Designing a minibinder against a Chloroflexota cytotoxin

This site on a cytotoxin from Chloroflexota asks a binder to deal with oily and charged surfaces side by side. The target's strand residues I3 and L5 join its helical F9, I10, Y13 and L28 in a largely nonpolar patch. Nearby, the target carries positive K7, K11 and R15 and negative D25 and D32, all costly to shield from water without a partner.

Target sequence: MPIELTKRFIKQYARLPKAIQQKVDKALALLDTDFRHPGLRSHPIESAPGVIEAYVDRKYRMTFERHGDSLIMRNVDNHDDCLRQP

Starting binder, 81 residues: DDDDDKKFDKMIDKAEKIFKKYAKPKKAAILLLKLSVVIKHVVKNKITDVKEAIKAIKKKVPDLSKKEFELFKFVIKKILQ

Predicted starting complex, target first:
Amino acid sequence: MPIELTKRFIKQYARLPKAIQQKVDKALALLDTDFRHPGLRSHPIESAPGVIEAYVDRKYRMTFERHGDSLIMRNVDNHDDCLRQP
Amino acid sequence: DDDDDKKFDKMIDKAEKIFKKYAKPKKAAILLLKLSVVIKHVVKNKITDVKEAIKAIKKKVPDLSKKEFELFKFVIKKILQ
Repeated sequence: MPIELTKRFIKQYARLPKAIQQKVDKALALLDTDFRHPGLRSHPIESAPGVIEAYVDRKYRMTFERHGDSLIMRNVDNHDDCLRQP
Repeated sequence: DDDDDKKFDKMIDKAEKIFKKYAKPKKAAILLLKLSVVIKHVVKNKITDVKEAIKAIKKKVPDLSKKEFELFKFVIKKILQ
């Protein structure tokens, strides 16, 4: 499943600690294989229709949309900030 | 700051166009994320010299294959022109 990156996602990724970037890399590999993989804990965000949140680790989350056969990556941040600006 | 953000965005746009010519969409996205760490370093440290930017590739992304490293050198040269 093709993953497309927004400039917002790329910018947020580049600012993450290296250890979190590595976890994001693993989470993106799972998304590419199966965005419903249980380890991602993917769930819709009610306040942002069409936006899905996935788990990166205890503190960090990432958000994406589905457009046809593509996933469009929107944000990656700590959980509170990710929900505030999905 | 705003100037750094605009510079980062412009370099990312250039890198994305190049990677899409040389790699399939999945690979291009992965390469772009890896290179974005180098671009952030280059912008933050105001690196304009190509040789210094190439050194940053090895520093920030030491696990690139030889082929990937050569592609990153090519892209860095293009975006710093």

All structures and binding changes here come from a computer model's assessment of each variant's interface, not from measurement. Each candidate is made from and compared with the reference, the best design so far. Substitutions always refer to the binder.

Problem. What does L33V/K40F, in the binder's second helix, do to the starting design?

Solution. Predicted binding is weaker. Binder L33 nestles against target L5, F9, I10 and Y13, whereas the shorter valine keeps only F9 and Y13. Phenylalanine at position 40 lies against target A14 and R15, as lysine does. Lost nonpolar contact is a plausible cause, though the substitutions are not tested separately.

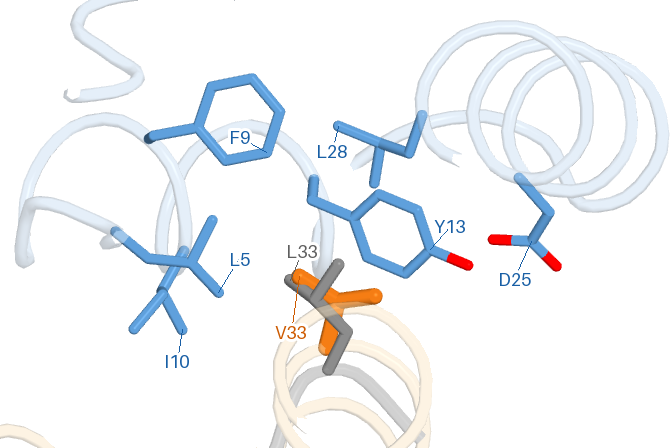
L33V near target L5, F9, I10 and Y13, with the old side chain gray, the new one orange and target residues blue. In every panel, a dashed line is a polar contact in that particular model; only those that persist from model to model count as bonds in the text.

Problem. How does V37S, a turn beyond position 33, fare?

Solution. It weakens predicted binding. Valine only grazes target Y13 and Q21, while serine forms a hydrogen bond to Q21. That bond may not repay the loss of nonpolar surface, since both partners can also bond to water.

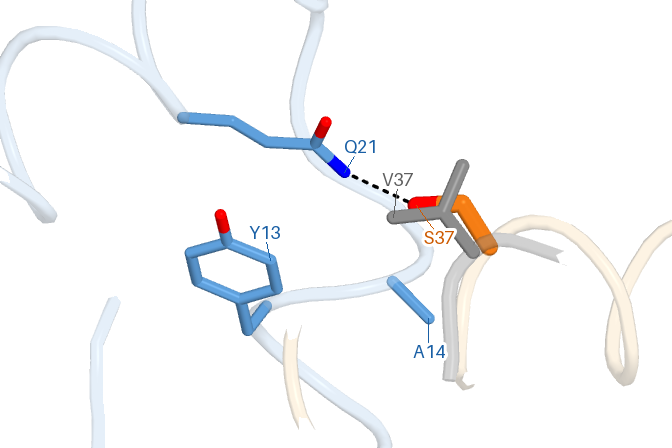
V37S beside target Y13, A14 and Q21.

Problem. What follows from A29V, also in the second helix?

Solution. Predicted binding is much stronger, and this candidate becomes the reference. Alanine touches target L5, and valine reaches I3 as well. Its extra methyl groups probably fill space beside these nonpolar strand residues. A29V is carried forward.

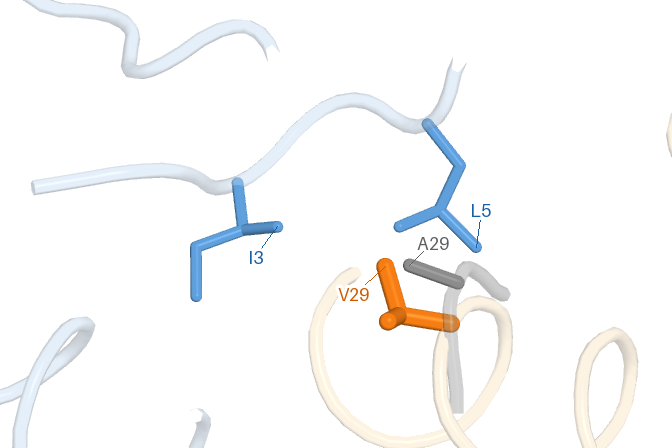
A29V beside target I3 and L5.

Problem. With binder V29 in place, what is the effect of L33F?

Solution. The model predicts much weaker binding. The ring keeps leucine's partners and adds target L28, but binder V29 loses target I3, and binder K40 comes near the similarly charged target R15. The bulkier residue seems to disturb the surrounding fit.

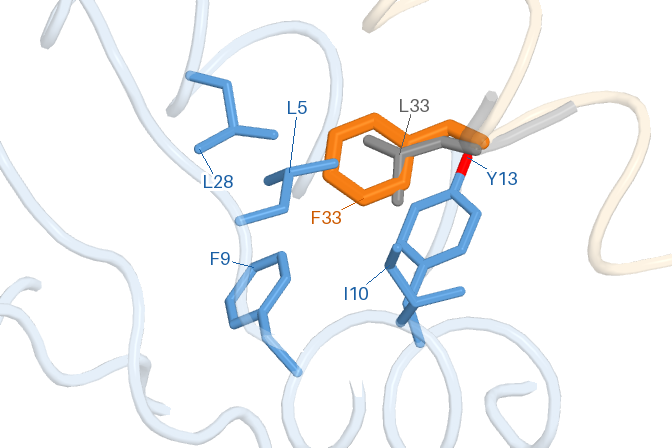
L33F among target L5, F9, I10, Y13 and L28.

Problem. Does D5E, in the binder's first helix, alter the prediction?

Solution. Predicted binding is essentially unchanged, so the reference stays. Aspartate hardly reaches target K11, while the longer glutamate forms a salt bridge with it. The bridge may add little because binder D9 already pairs with that lysine.

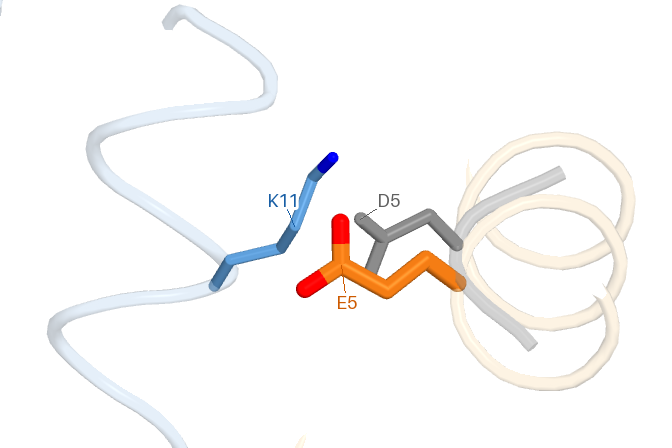
D5E beside target K11.

Problem. What happens with D5N/I12N, both in the first helix?

Solution. Binding is predicted to be far weaker. Position 5 remains marginal, but polar asparagine at 12 gives up most of isoleucine's contact with target I10. Binder F8 also loses I10, and binder D9 no longer rests against target K7. Uncovering I10 is a likely cost, although a share for D5N cannot be excluded.

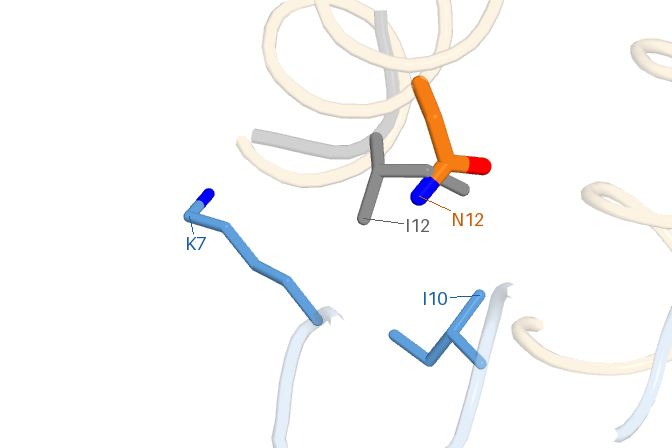
I12N near target K7 and I10.

Problem. How does V29F/L33F, in the second helix, compare with the reference?

Solution. Its predicted binding is much weaker. Binder F29 leaves target I3 and L5 for K7 and I10, while binder F33 trades target F9 for L28. Binder F8 and I12 both lose target I10, suggesting that the rings crowd out the first helix. L33F fares badly alone, so the part played by V29F is uncertain.

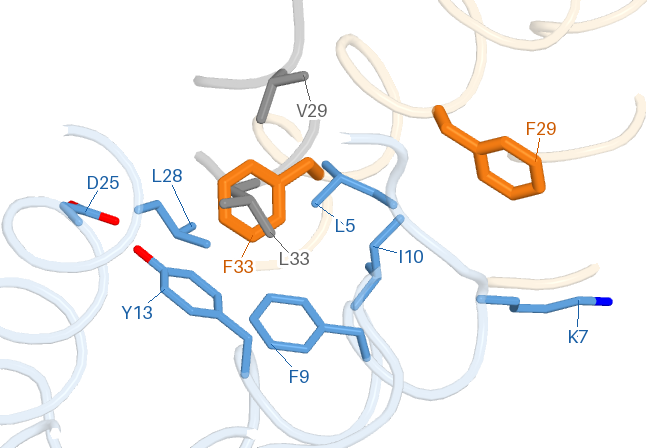
V29F/L33F with target L5, K7, F9, I10, Y13 and L28.

Problem. What does F8D/D13Q do in the first helix?

Solution. It makes predicted binding far weaker. Binder F8 lies against target I10 and K11, and binder D13 pairs with target K7, but neither replacement holds a steady contact. The binder shifts, also breaking the salt bridges from its D9 to target K11 and its K26 to target D32. Nonpolar contact and charge pairing disappear together, so either could be responsible.

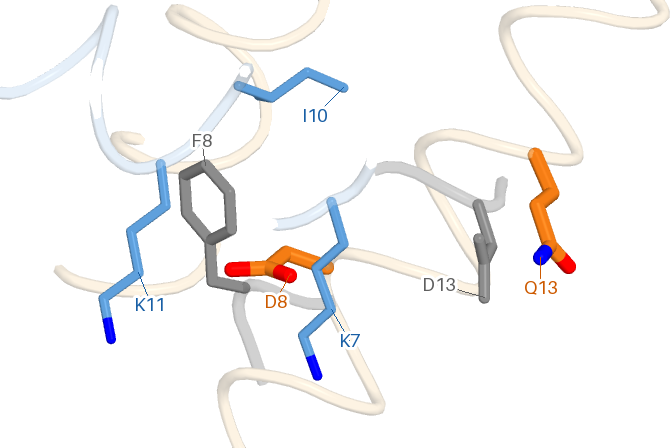
F8D/D13Q near target K7, I10 and K11.

Problem. What is expected of D9T/L32R, which spans the first and second helices?

Solution. Weaker binding is predicted. Threonine replaces the salt bridge to target K11 with a hydrogen bond and loses target K7. Arginine at 32 meets target L5 instead of I10, bringing a charge to nonpolar surface. Either exchange could be unfavorable.

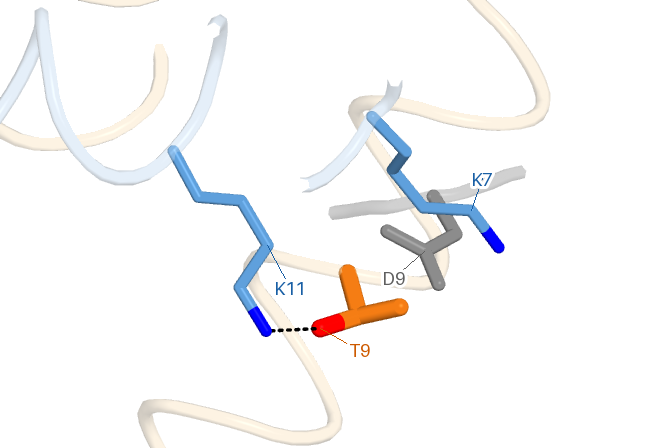
D9T beside target K7 and K11.

Problem. How does the reference respond to F8L/L33D?

Solution. Predicted binding becomes much weaker. The model cannot place this binder reliably, so no new contacts can be read. Aspartate would be costly to bury where binder L33 meets target L5, F9, I10 and Y13, but that is an inference, and F8L may contribute.

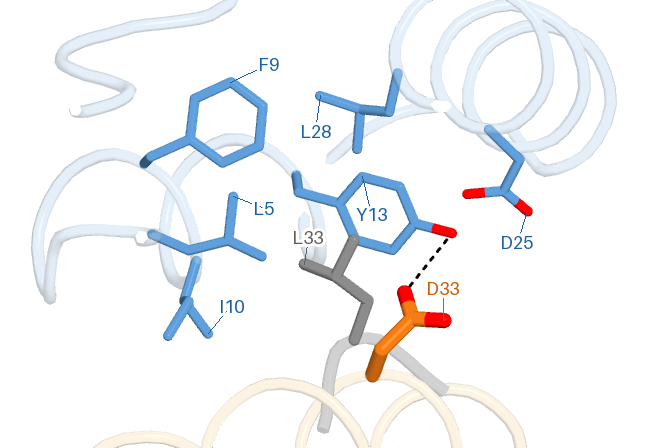
L33D with target L5, F9, I10 and Y13.

Problem. What comes of I12A/D13K, at neighboring positions in the first helix?

Solution. The result is far weaker predicted binding. Alanine loses isoleucine's hold on target I10, and lysine cannot replace aspartate's salt bridge to the positive target K7. Binder I30 gains contact with target D25 and L28, which apparently does not compensate.

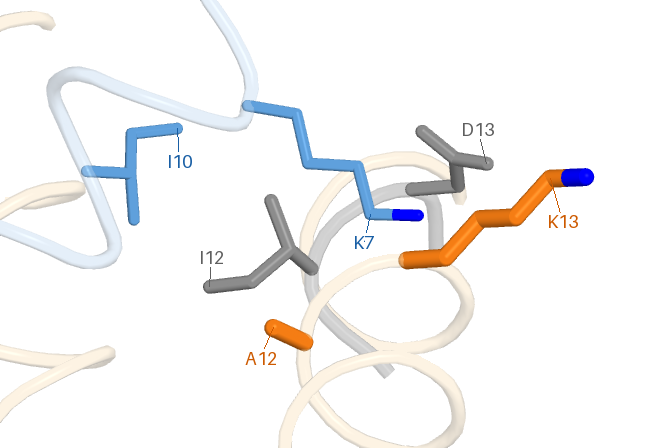
I12A/D13K near target K7 and I10.

Problem. Where does L33H/K40F, in the second helix, stand against the reference?

Solution. It is predicted to bind much more weakly. The more polar histidine loses target F9, while phenylalanine keeps target A14 and R15. Binder F8 and I12 also come away from target I10. A poor match at 33 would agree with the earlier replacements there, but K40F is not isolated.

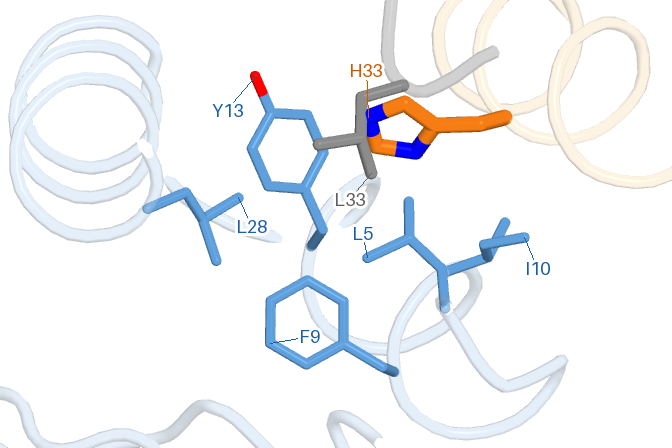
L33H among target L5, F9, I10, Y13 and L28.

Problem. What is the outcome of F8R/K40L?

Solution. Predicted binding weakens. Arginine gives up the ring's contact with target I10 and puts positive charge near target K11, whose salt bridge to binder D9 is lost. Leucine at 40 touches target K11 in place of A14 and R15. Repulsion at position 8 is a reasonable, unproven explanation.

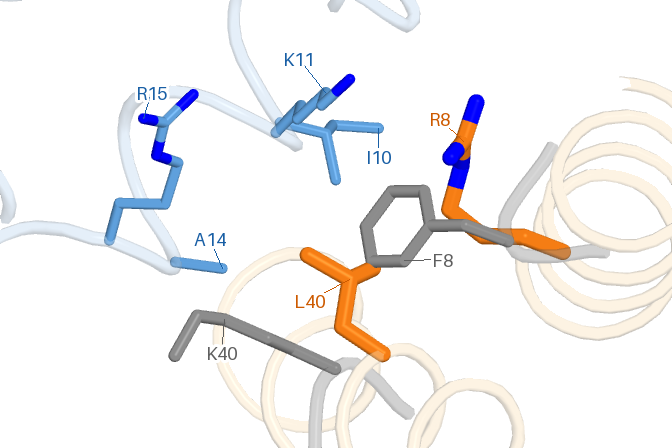
F8R/K40L with target I10, K11, A14 and R15.

Problem. How does K26L/K40M, in the second helix, fare?

Solution. Predicted binding is stronger, and both substitutions join A29V in a new reference. Leucine gives up the salt bridge to target D32 but lies against target A29 and D32. Methionine keeps target A14 and exchanges R15 for K11. Binder I30 settles against target D25 and L28, and binder D5 pairs with target K11, while binder L32 loosens from target I10. Added nonpolar contact and less positive charge near target R15 may both help, but neither substitution can be credited alone.

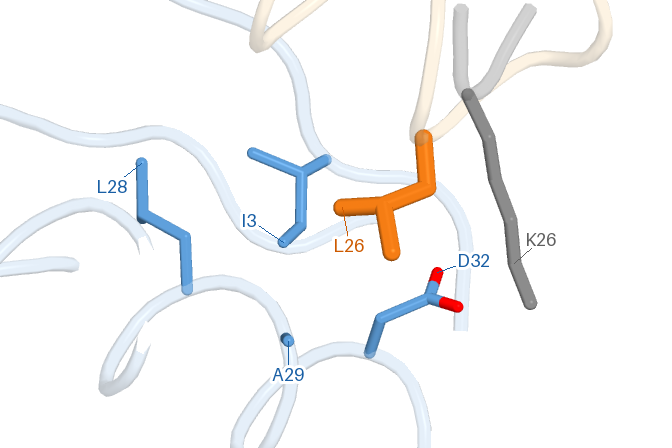
K26L near target I3, L28, A29 and D32.

Problem. What does I30Y/L33M do to this reference?

Solution. The prediction is weaker binding. Isoleucine at 30 contacts target D25 and L28, whereas tyrosine merely brushes D25. Methionine at 33 gains target L28 but loses F9 and I10. Both may fit less well, despite new polar bonds from binder K34 to target Y13 and D25.

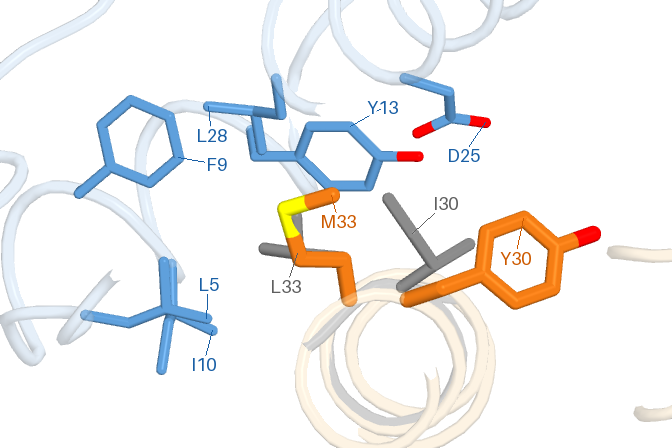
I30Y/L33M with target F9, I10, Y13, D25 and L28.

Problem. What is the effect of L32F, in the second helix?

Solution. Predicted binding is far weaker. Leucine only skims target L5 and I10 in the reference, and phenylalanine makes firmer contact with I10. However, binder D9 and I12 no longer lie snugly against target K7, and binder D5 switches from target K11 to R15. The ring probably gains its contact by displacing the first helix.

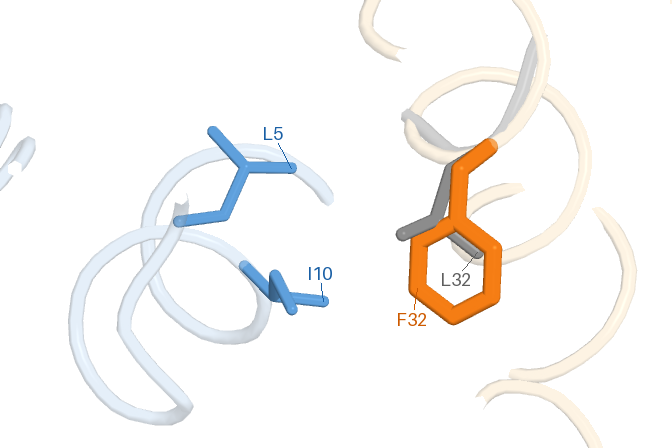
L32F beside target L5 and I10.

The best design overall carries K26L/A29V/K40M. Its interface is modelled with confidence, and its predicted binding is much stronger than that of the start.

Final sequence: DDDDDKKFDKMIDKAEKIFKKYAKPLKAVILLLKLSVVIMHVVKNKITDVKEAIKAIKKKVPDLSKKEFELFKFVIKKILQ

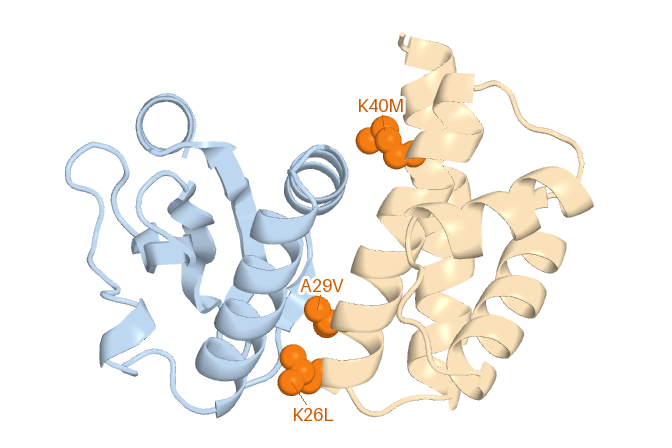
The final complex, with the target pale blue, the binder pale orange and the side chains of K26L/A29V/K40M as orange spheres.

The predictions favor closely fitted nonpolar side chains over the target's oily patch. Binder L33 covers target L5, F9, I10 and Y13, and every candidate that replaces it falls behind. Valine at binder position 29, reaching target I3 and L5, gives the only gain traced to a single substitution. Binder F8 and I12 cover target I10, while binder I30 and V37 extend the contact to target L28 and Y13.

Around that patch, the predictions favor keeping acidic binder D9 and D13 opposite target K11 and K7, and prefer leucine and methionine, as a pair, to lysines at binder positions 26 and 40. Binder position 5 accepts either acid. They disfavor phenylalanine at 32 or 33 and serine at 37, and, on the less direct evidence of paired substitutions, polar or charged residues at 8, 12, 32 and 33. An added contact is best avoided when it unsettles the neighboring residues that already fit.